The target was an OmpA family protein from Variovorax, possibly a single domain of it. All structures and binding outcomes here were computed, with no measured affinities behind them.

Target sequence: MVLVDCSHFFAPHIASSTSIVLAEGALYYLKDSTELQPNDLVTLQSVACDAKATGNRVTLEGNASSDEKHPDQLSLRRAIDVKDRLIRHGVHSDQIAIAAYGVKRPTVSNELPEGRALNRVLFFSAGPVSSGECSKMIRSFPRT

Starting minibinder, 89 residues: MEFSEEIREKIARLFRENGLSVRIREINASSPPVRRQLQVTYIDEDGEEYRALLIDVEDGKILGYNFDRIKDPRAKEVFREAIRLVKAL

Predicted structure:
């Protein structure tokens, strides 16, 4: 596995049509799997670099399609696997929130195979803890 | 004309004209089945979120939708109108 160089995080690879989404994105899975594809691993390294550099909170939401086995457990395993990968890349566990919905929040219908593929998904977002109104509130409060 | 911006503006206007709250975000994936997509999320009066419509922003096609969790028939009809609007582009 080739490590992404965090020292160039701000510039290098965002401009292309293959650019990694830094704030919000999705990881798609094969049926009954938690395995990530090589491009997904690169994406997670970039998410980890951003989270370490900024202190931003990362939210991970695991899902499953209606034709997957043990979908509550599977959606949770997807979220935990990604959380563990971010922690191995140096993200603090308290920066990471997970949720797992099984089949309870399908974004699209499970009636067709194409929809089920889109429901085999983990959504991630990295939100600025230190920007906007939250940033103002943090500066205004005393620190210990 | 960028599909993402035009679609976002038209859908946002449609929800606003009906007095409904919506969040429209571009999300990306690094692997199939889709790389760039708009995610249309209805937000009810209690703040509950319903991710209910996905649009491929590269070709403007509806990737899928699911309104089954949405109880308000106004919101369902607005989503149906949003789908018609996107298909007309």
């Amino acid at each position: 596995m080739v490590l992404v160089d965090c020292s160039h995080f701000f510039a290098p690879h965002i401009a292309s049509s293959t650019s990694i989404v830094l704030a919000e994105g999705a990881l798609y899975y094969l049926k009954d799997s938690t395995e990530l594809q090589p491009n997904d691993l690169v994406t997670l390294q970039s998410v980890a670099c951003d989270a370490k550099a900024t202190g931003n909170r990362v939210t991970l939401e695991g899902n499953a399609s209606s034709d997957e086995k043990h979908p509550d457990q599977l959606s949770l395993r997807r979220a935990i696997d990604v959380k563990d990968r971010l922690i191995r890349h140096g993200v603090h566990s308290d920066q990471i929130a997970i949720a797992a919905y099984g089949v309870k929040r399908p974004t699209v219908s499970n009636e067709l195979p194409e929809g089920r593929a889109l429901n085999r998904v983990l959504f991630f977002s990295a939100g600025p803890v230190s920007s906007g109104e939250c940033s103002k509130m943090i500066r205004s409060f005393p620190r210990t | 004309m960028e599909f993402s911006e035009e679609i976002r503006e038209k859908i946002a206007r449609l929800f606003r004209e009906n007095g409904l709250s919506v969040r429209i975000r571009e999300i990306n994936a690094s692997s199939p089945p889709v790389r760039r997509q708009l995610q249309v999320t209805y937000i009810d009066e209690d703040g509950e979120e319903y991710r209910a419509l996905l649009i491929d922003v590269e070709d403007g096609k509806i990737l899928g939708y699911n309104f089954d969790r949405i109880k308000d028939p106004r919101a369902k009809e607005v989503f149906r109108e949003a789908i018609r609007l996107v298909k007309a582009l």

The binder met the target in two main patches. In one, its first strand ran beside target Glu24–Tyr28, with binder Asn28 pairing backbones with Ala26 and binder Arg25 forming a salt bridge to Glu24. Just past that strand, binder Ser30 hydrogen-bonded to target Asn39, Asp40 and Thr43. In the other patch, binder Tyr65 and Asn66 made backbone hydrogen bonds to a target loop at Ser109 and Thr107, while binder Leu54 rested against that loop's Thr107 and Val108.

## Mutant 1

The edits were Asn28→Leu + Ser30→Pro + Arg51→Pro. Asn28 had touched target Val21 and Ala26, and Ser30 the polar group around target Asp40. Arg51, in the third strand, had bridged to target Glu61 and lain against Thr107 and Phe123. The mutant was predicted to bind better and became the baseline.

In a shifted pose, Leu28 added a backbone hydrogen bond to target Glu24. Pro30 nestled against target Leu27, Asn39, Asp40 and Thr43, and Pro51 against Arg105 and Thr107. Longer strand pairing and rigid packing may have outweighed the lost polar bonds.

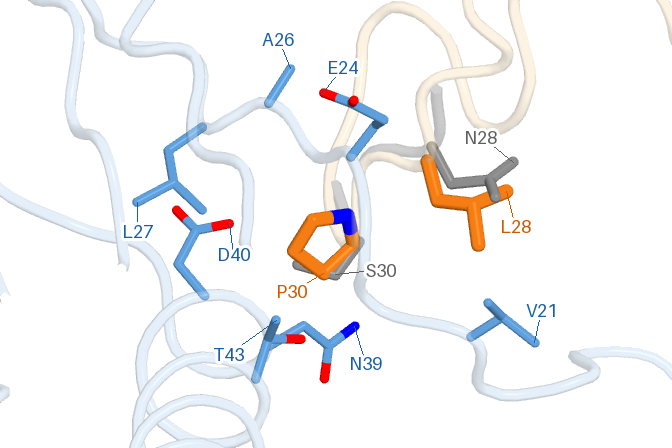
Ser30→Pro and Asn28→Leu near target Glu24, Ala26, Asn39 and Asp40, with old side chains gray, new ones orange and target residues blue. Throughout, dashed lines are the polar contacts of just the one model drawn; a bond that most other predictions lack is treated as absent in the text.

## Mutant 2

Pro33→Asp + Leu53→Pro + Tyr65→Arg replaced a loop proline lying on target Tyr28, a leucine grazing Thr107 and the backbone partner of Ser109. It underperformed badly in silico.

No reliable pose emerged, leaving no contacts to explain this. Proline lacks a backbone NH and might have disrupted the third strand at position 53, although it had been accommodated at 51.

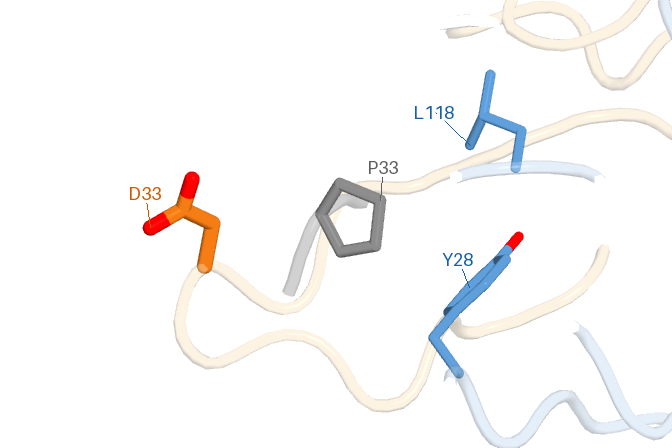
Pro33→Asp, overlaid on the baseline pose, with target Tyr28 and Leu118.

## Mutant 3

Next came Ile27→Val + Ser31→Thr + Tyr65→Lys. Ile27 had covered target Glu24–Ala26 and Phe123, Ser31 had hydrogen-bonded to target Asp40, and Tyr65 to target Ser109. Predicted binding was far worse.

The binder could not be placed with confidence. As in mutant 2, Tyr65 had become a flexible cation, perhaps a poorer support for the fourth strand, but neither mutant isolated that edit.

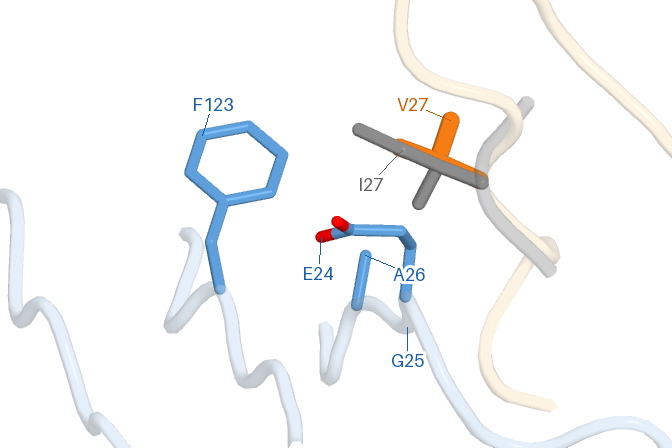
Ile27→Val, overlaid on the baseline pose, with target Glu24–Ala26 and Phe123.

## Mutant 4

Arg25→Met + Gln39→Met + Glu49→Ala changed the salt-bridge partners of target Glu24 and Arg105, along with a glutamine at the fringe of target Thr107 and Phe123. The set was expected to hurt greatly.

The pose moved, with Met25 against target Val21 and Glu24, Met39 against Phe123, and Ala49 hardly reaching Arg105. The added nonpolar contact apparently could not replace the charge pairs.

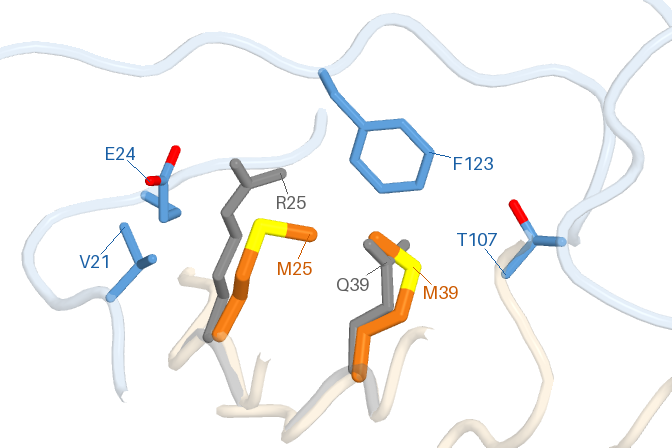
Arg25→Met and Gln39→Met near target Val21, Glu24, Thr107 and Phe123, with the old binder overlaid on the new pose.

## Mutant 5

This mutant carried Ala29→Val + Gln37→His + Asp72→Asn. Ala29 had touched target Ala26 and Tyr28, binder Gln37 had hydrogen-bonded to that tyrosine, and Asp72 had no lasting contact. It outperformed the baseline in silico and replaced it.

Val29 leaned on target Tyr28, which His37 only brushed, and Asn72 stayed free. As the pose shifted, binder Arg25 gained a salt bridge to target Glu61, and binder Gln39 and Asn66 hydrogen-bonded to target Thr107. Valine suits strands, and the benefit may have come through this reseating.

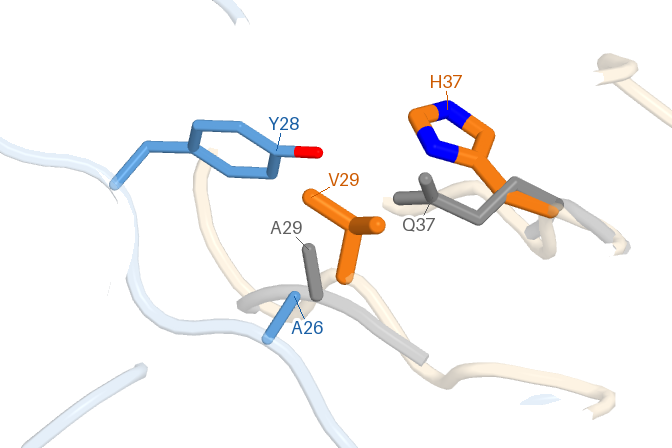
Ala29→Val and Gln37→His near target Ala26 and Tyr28, with the old binder overlaid on the new pose.

## Mutant 6

Ile27→Val + Leu54→Val shortened two side chains, the first lying on target Gly25, Ala26 and Phe123, the second on Thr107, Val108 and Leu118. The pair was predicted to bind much worse.

Val27 reached only target Glu24 and Gly25, and Val54 only Val108. The hydrogen bonds to target Thr107 also disappeared. Valine probably underfilled one or both patches.

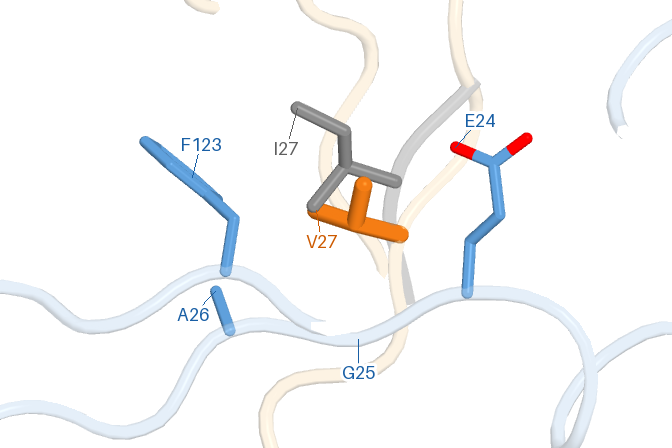
Ile27→Val beside target Glu24–Ala26 and Phe123.

## Mutant 7

In Arg8→Phe + Arg36→Glu + Arg69→Ile, only Arg69 had held a steady contact, a hydrogen bond to the backbone of target Lys104. The edits were expected to hurt.

Phe8 found target Lys136, while Glu36 and Ile69 had no regular partner. The binder shifted and lost its hydrogen bonds to target Thr107, a plausible source of the decline.

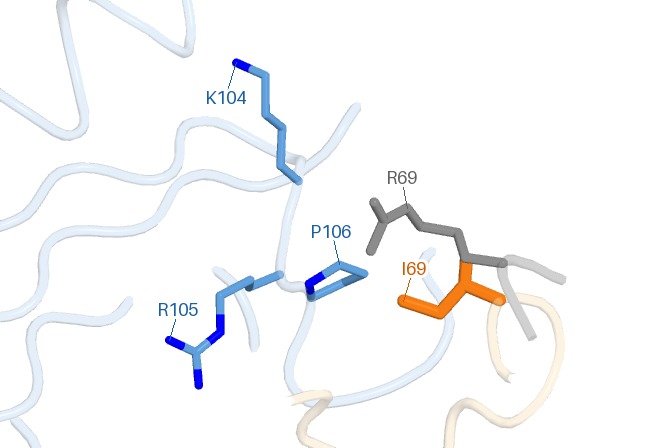
Arg69→Ile beside target Lys104, Arg105 and Pro106.

## Mutant 8

Glu26→Arg + Pro30→Ser + Leu53→Glu restored the original serine where proline had contacted target Leu27, Asn39, Asp40, Thr43 and Phe141. Glu26 and Leu53 had skimmed target Glu24 and Thr107, respectively. The mutant underperformed in silico.

It adopted a different pose, with Arg26 still peripheral and Glu53 against target Thr107. Ser30 recovered its hydrogen bonds to target Asp40 and Thr43 but lost Leu27 and Phe141, hinting that proline's packing was worth more.

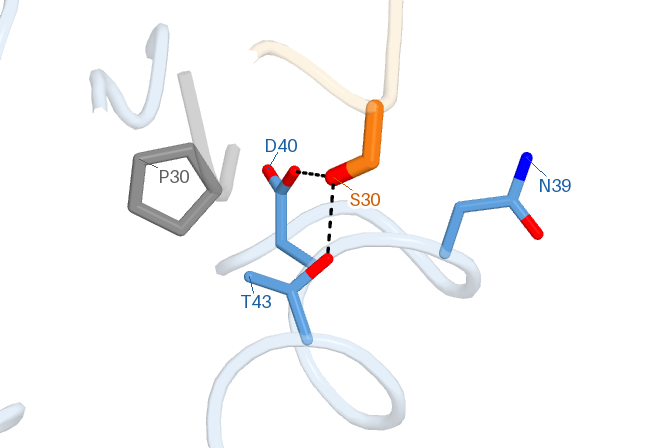
Pro30→Ser near target Asn39, Asp40 and Thr43, with the old binder overlaid on the new pose.

## Mutant 9

Arg8→Ala + Arg23→Phe + Arg36→Gln removed three arginines, of which only Arg23 lightly touched the target, at Glu61. It was predicted to bind worse.

The pose shifted, Phe23 grazed target Glu24, and the other two remained unengaged. The contacts offered no clear explanation.

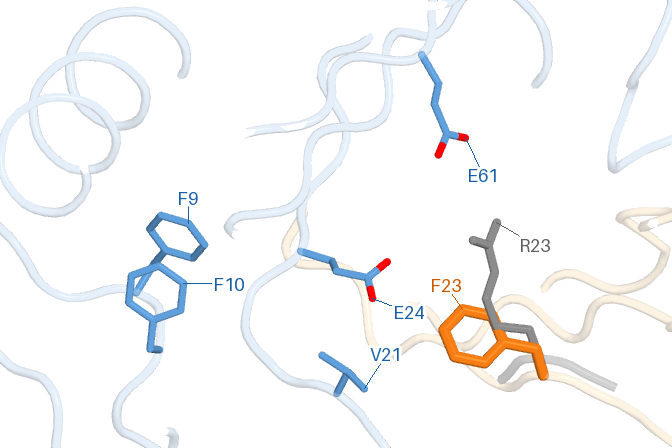
Arg23→Phe with target Phe9, Phe10, Val21, Glu24 and Glu61.

## Mutant 10

Val29→Tyr + Pro51→Thr altered the valine on target Tyr28 and the proline on target Arg105 and Thr107. Together they were expected to hurt severely.

The modelled complex had no dependable arrangement. Tyrosine may have crowded the strand pairing, or threonine may have loosened a backbone shape that proline had fixed.

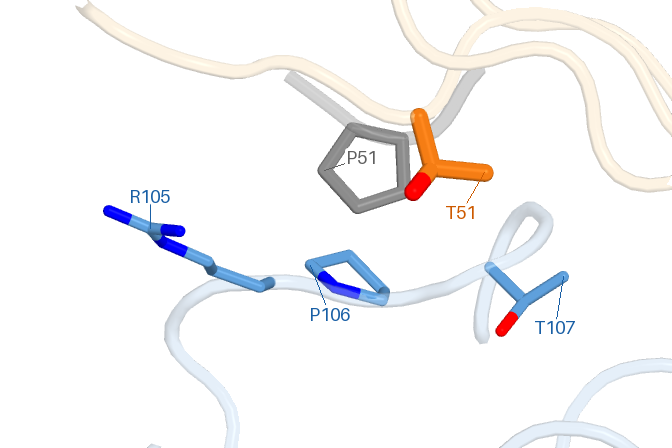
Pro51→Thr beside target Arg105, Pro106 and Thr107.

## Mutant 11

Ile24→Val + Arg36→Pro changed residues in the binder's first and second strands, neither in regular contact with the target. The mutant underperformed by a wide margin in silico.

Its position on the target was uncertain. Damage to the binder's own sheet, perhaps from the proline, was a possible cause.

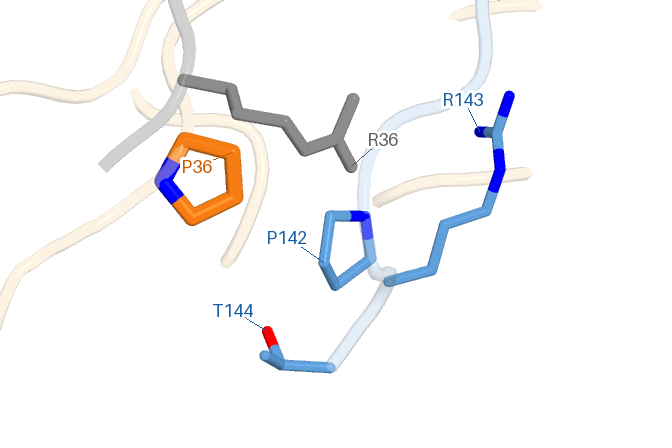
Arg36→Pro with target Pro142, Arg143 and Thr144.

## Mutant 12

The edits were Glu5→Met + Pro51→Tyr + Leu54→Ile. Glu5, in the first helix, had no steady partner. Pro51 had rested on target Arg105 and Thr107, and Leu54 on target Thr107, Val108 and Leu118. Much worse binding was predicted.

Tyr51 added a hydrogen bond to target Glu61 and contact with Phe123, which binder Ile27 lost. Ile54 kept only target Thr107, and the bonds from binder Gln39 and Tyr65 to the target loop broke. Tyrosine's bulk or isoleucine's branching near the backbone may have spoiled the fit.

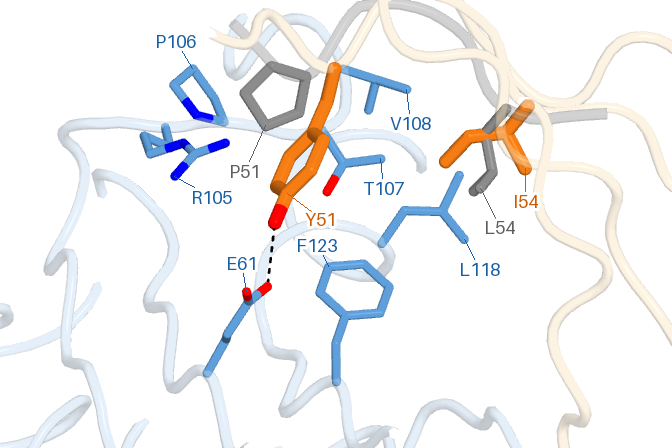
Pro51→Tyr and Leu54→Ile among target Glu61, Arg105–Val108, Leu118 and Phe123.

## Mutant 13

Pro32→Ile + Leu53→Tyr + Arg69→Lys replaced residues marginally touching target Asn39 and Thr107, plus the arginine bonded to target Lys104. The combination was expected to hurt substantially.

Ile32 settled against target Asn39, Tyr53 stayed marginal, and Lys69 kept the Lys104 bond while adding target Pro106. However, hydrogen bonds to target Asp40 and Thr107 vanished elsewhere, suggesting an indirect cost.

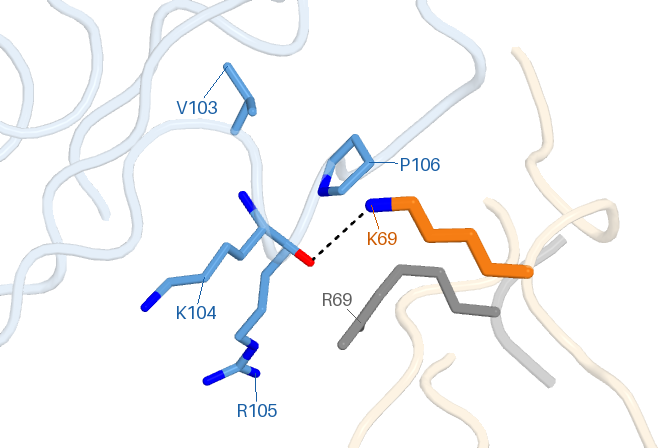
Arg69→Lys beside target Val103–Pro106.

## Mutant 14

Arg8→Glu + Leu28→Ile + Leu53→Trp followed. Leu28 had paired with target Glu24 and Ala26 and touched Phe141, whereas binder Arg8 and Leu53 had little or no contact. In silico, it underperformed heavily.

Ile28 kept the backbone pairing but lost target Phe141, and binder Gln39 let go of target Thr107. Glu8 and Trp53 added no contacts. These modest changes did not fully explain so large a drop.

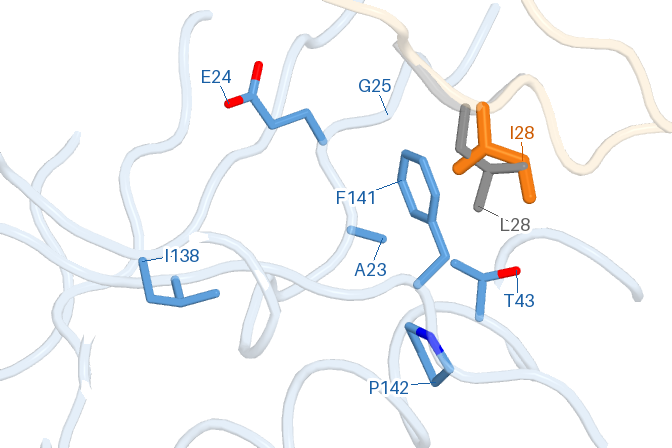
Leu28→Ile with target Glu24, Thr43, Ile138 and Phe141.

## Mutant 15

Arg23→Lys + Ile27→Leu changed an arginine just reaching target Glu61 and the isoleucine over target Gly25, Ala26 and Phe123. The mutant was predicted to bind better and was carried forward as the baseline.

Binder Leu27 kept those contacts and added target Glu24, while binder His37 gained a hydrogen bond to target Tyr28. Lys23 sat near the like-charged target Arg105, as binder Asp68 did near target Glu111. Leucine's fit therefore seemed the likelier benefit, though it was not tested alone.

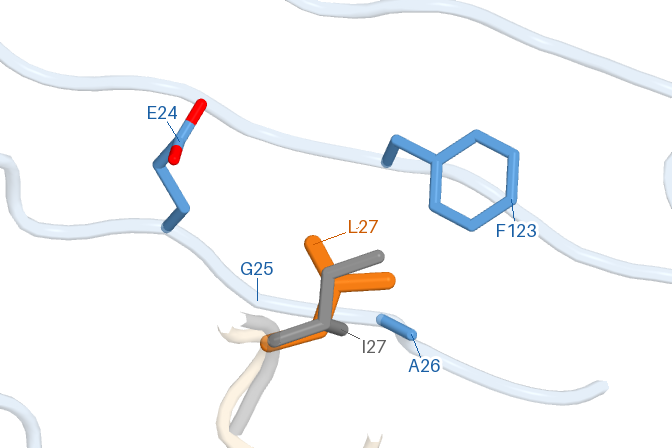
Ile27→Leu beside target Glu24–Ala26 and Phe123.

## Mutant 16

This mutant combined Arg16→Ala + Leu28→Phe + Arg69→Ser. Arg16 had no persistent contact, Leu28 had paired with the target strand and touched its Ile138, and Arg69 had bonded to target Lys104. Predicted binding was essentially unchanged, and the baseline stayed.

Phe28 preserved the pairing and lay against target Leu22 and Thr43, while Ala16 and Ser69 made no steady contact. Either the Lys104 bond mattered little or the new packing offset its loss.

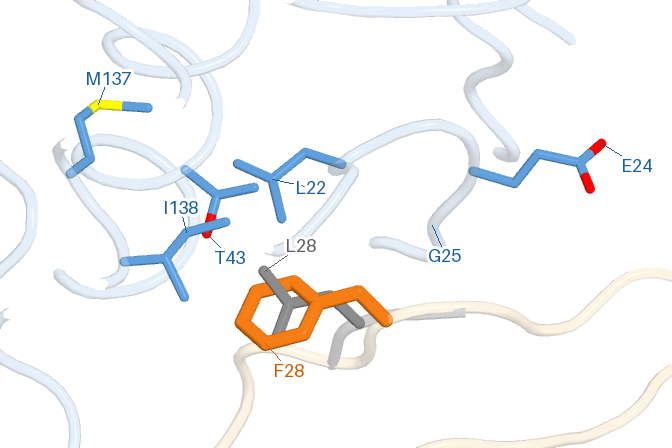
Leu28→Phe with target Leu22, Glu24, Thr43 and Ile138.

## What the predictions favored

The best design was mutant 15, predicted to bind far better than the start, with a confidently modelled interface. It carried Arg23→Lys + Ile27→Leu + Asn28→Leu + Ala29→Val + Ser30→Pro + Gln37→His + Arg51→Pro + Asp72→Asn.

Final sequence: MEFSEEIREKIARLFRENGLSVKIRELLVPSPPVRRHLQVTYIDEDGEEYPALLIDVEDGKILGYNFDRIKNPRAKEVFREAIRLVKAL

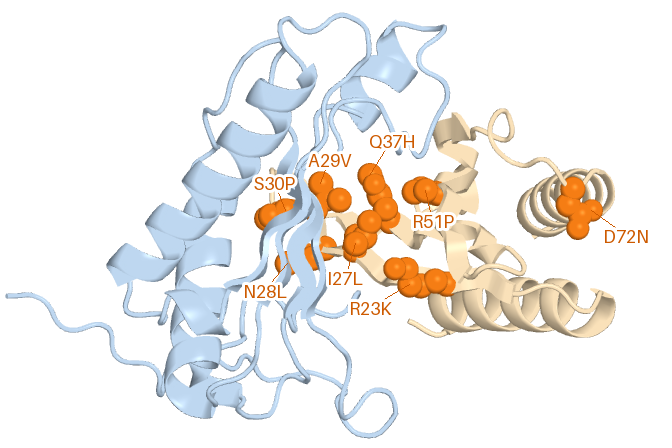
The final complex, with the target pale blue, the binder pale orange and side chains that differ from the start as orange spheres.

Because edits always came in groups, the preferences at single positions remained inferences. Along target Glu24–Tyr28, the predictions favored a paired binder strand with well-fitted nonpolar side chains: leucine at 27 reaching target Phe123, leucine or phenylalanine at 28, compact valine at 29 and proline at 30. Binder His37 supported this patch by bonding to target Tyr28.

At the target's Arg105–Ser109 loop, they favored proline at binder position 51, leucine at 54, and hydrogen bonds from the side chain of Gln39 and the backbones of Tyr65 and Asn66. Complementary charges completed the interface, with binder Arg25 facing target Glu24 and Glu61, and binder Glu49 facing target Arg105.

The predictions argued against trading those binder charges for nonpolar groups, and against valine at 27 or 54, isoleucine at 28 or 54, tyrosine at 29 or 51, threonine at 51 and cations at 65. Every mutant altering binder Arg8, Arg36 or Leu53 also fared worse, despite their scant contact. Above all, the predictions favored keeping both patches seated, since new local contacts did not rescue any mutant that gave up the hydrogen bond from binder Gln39 to target Thr107.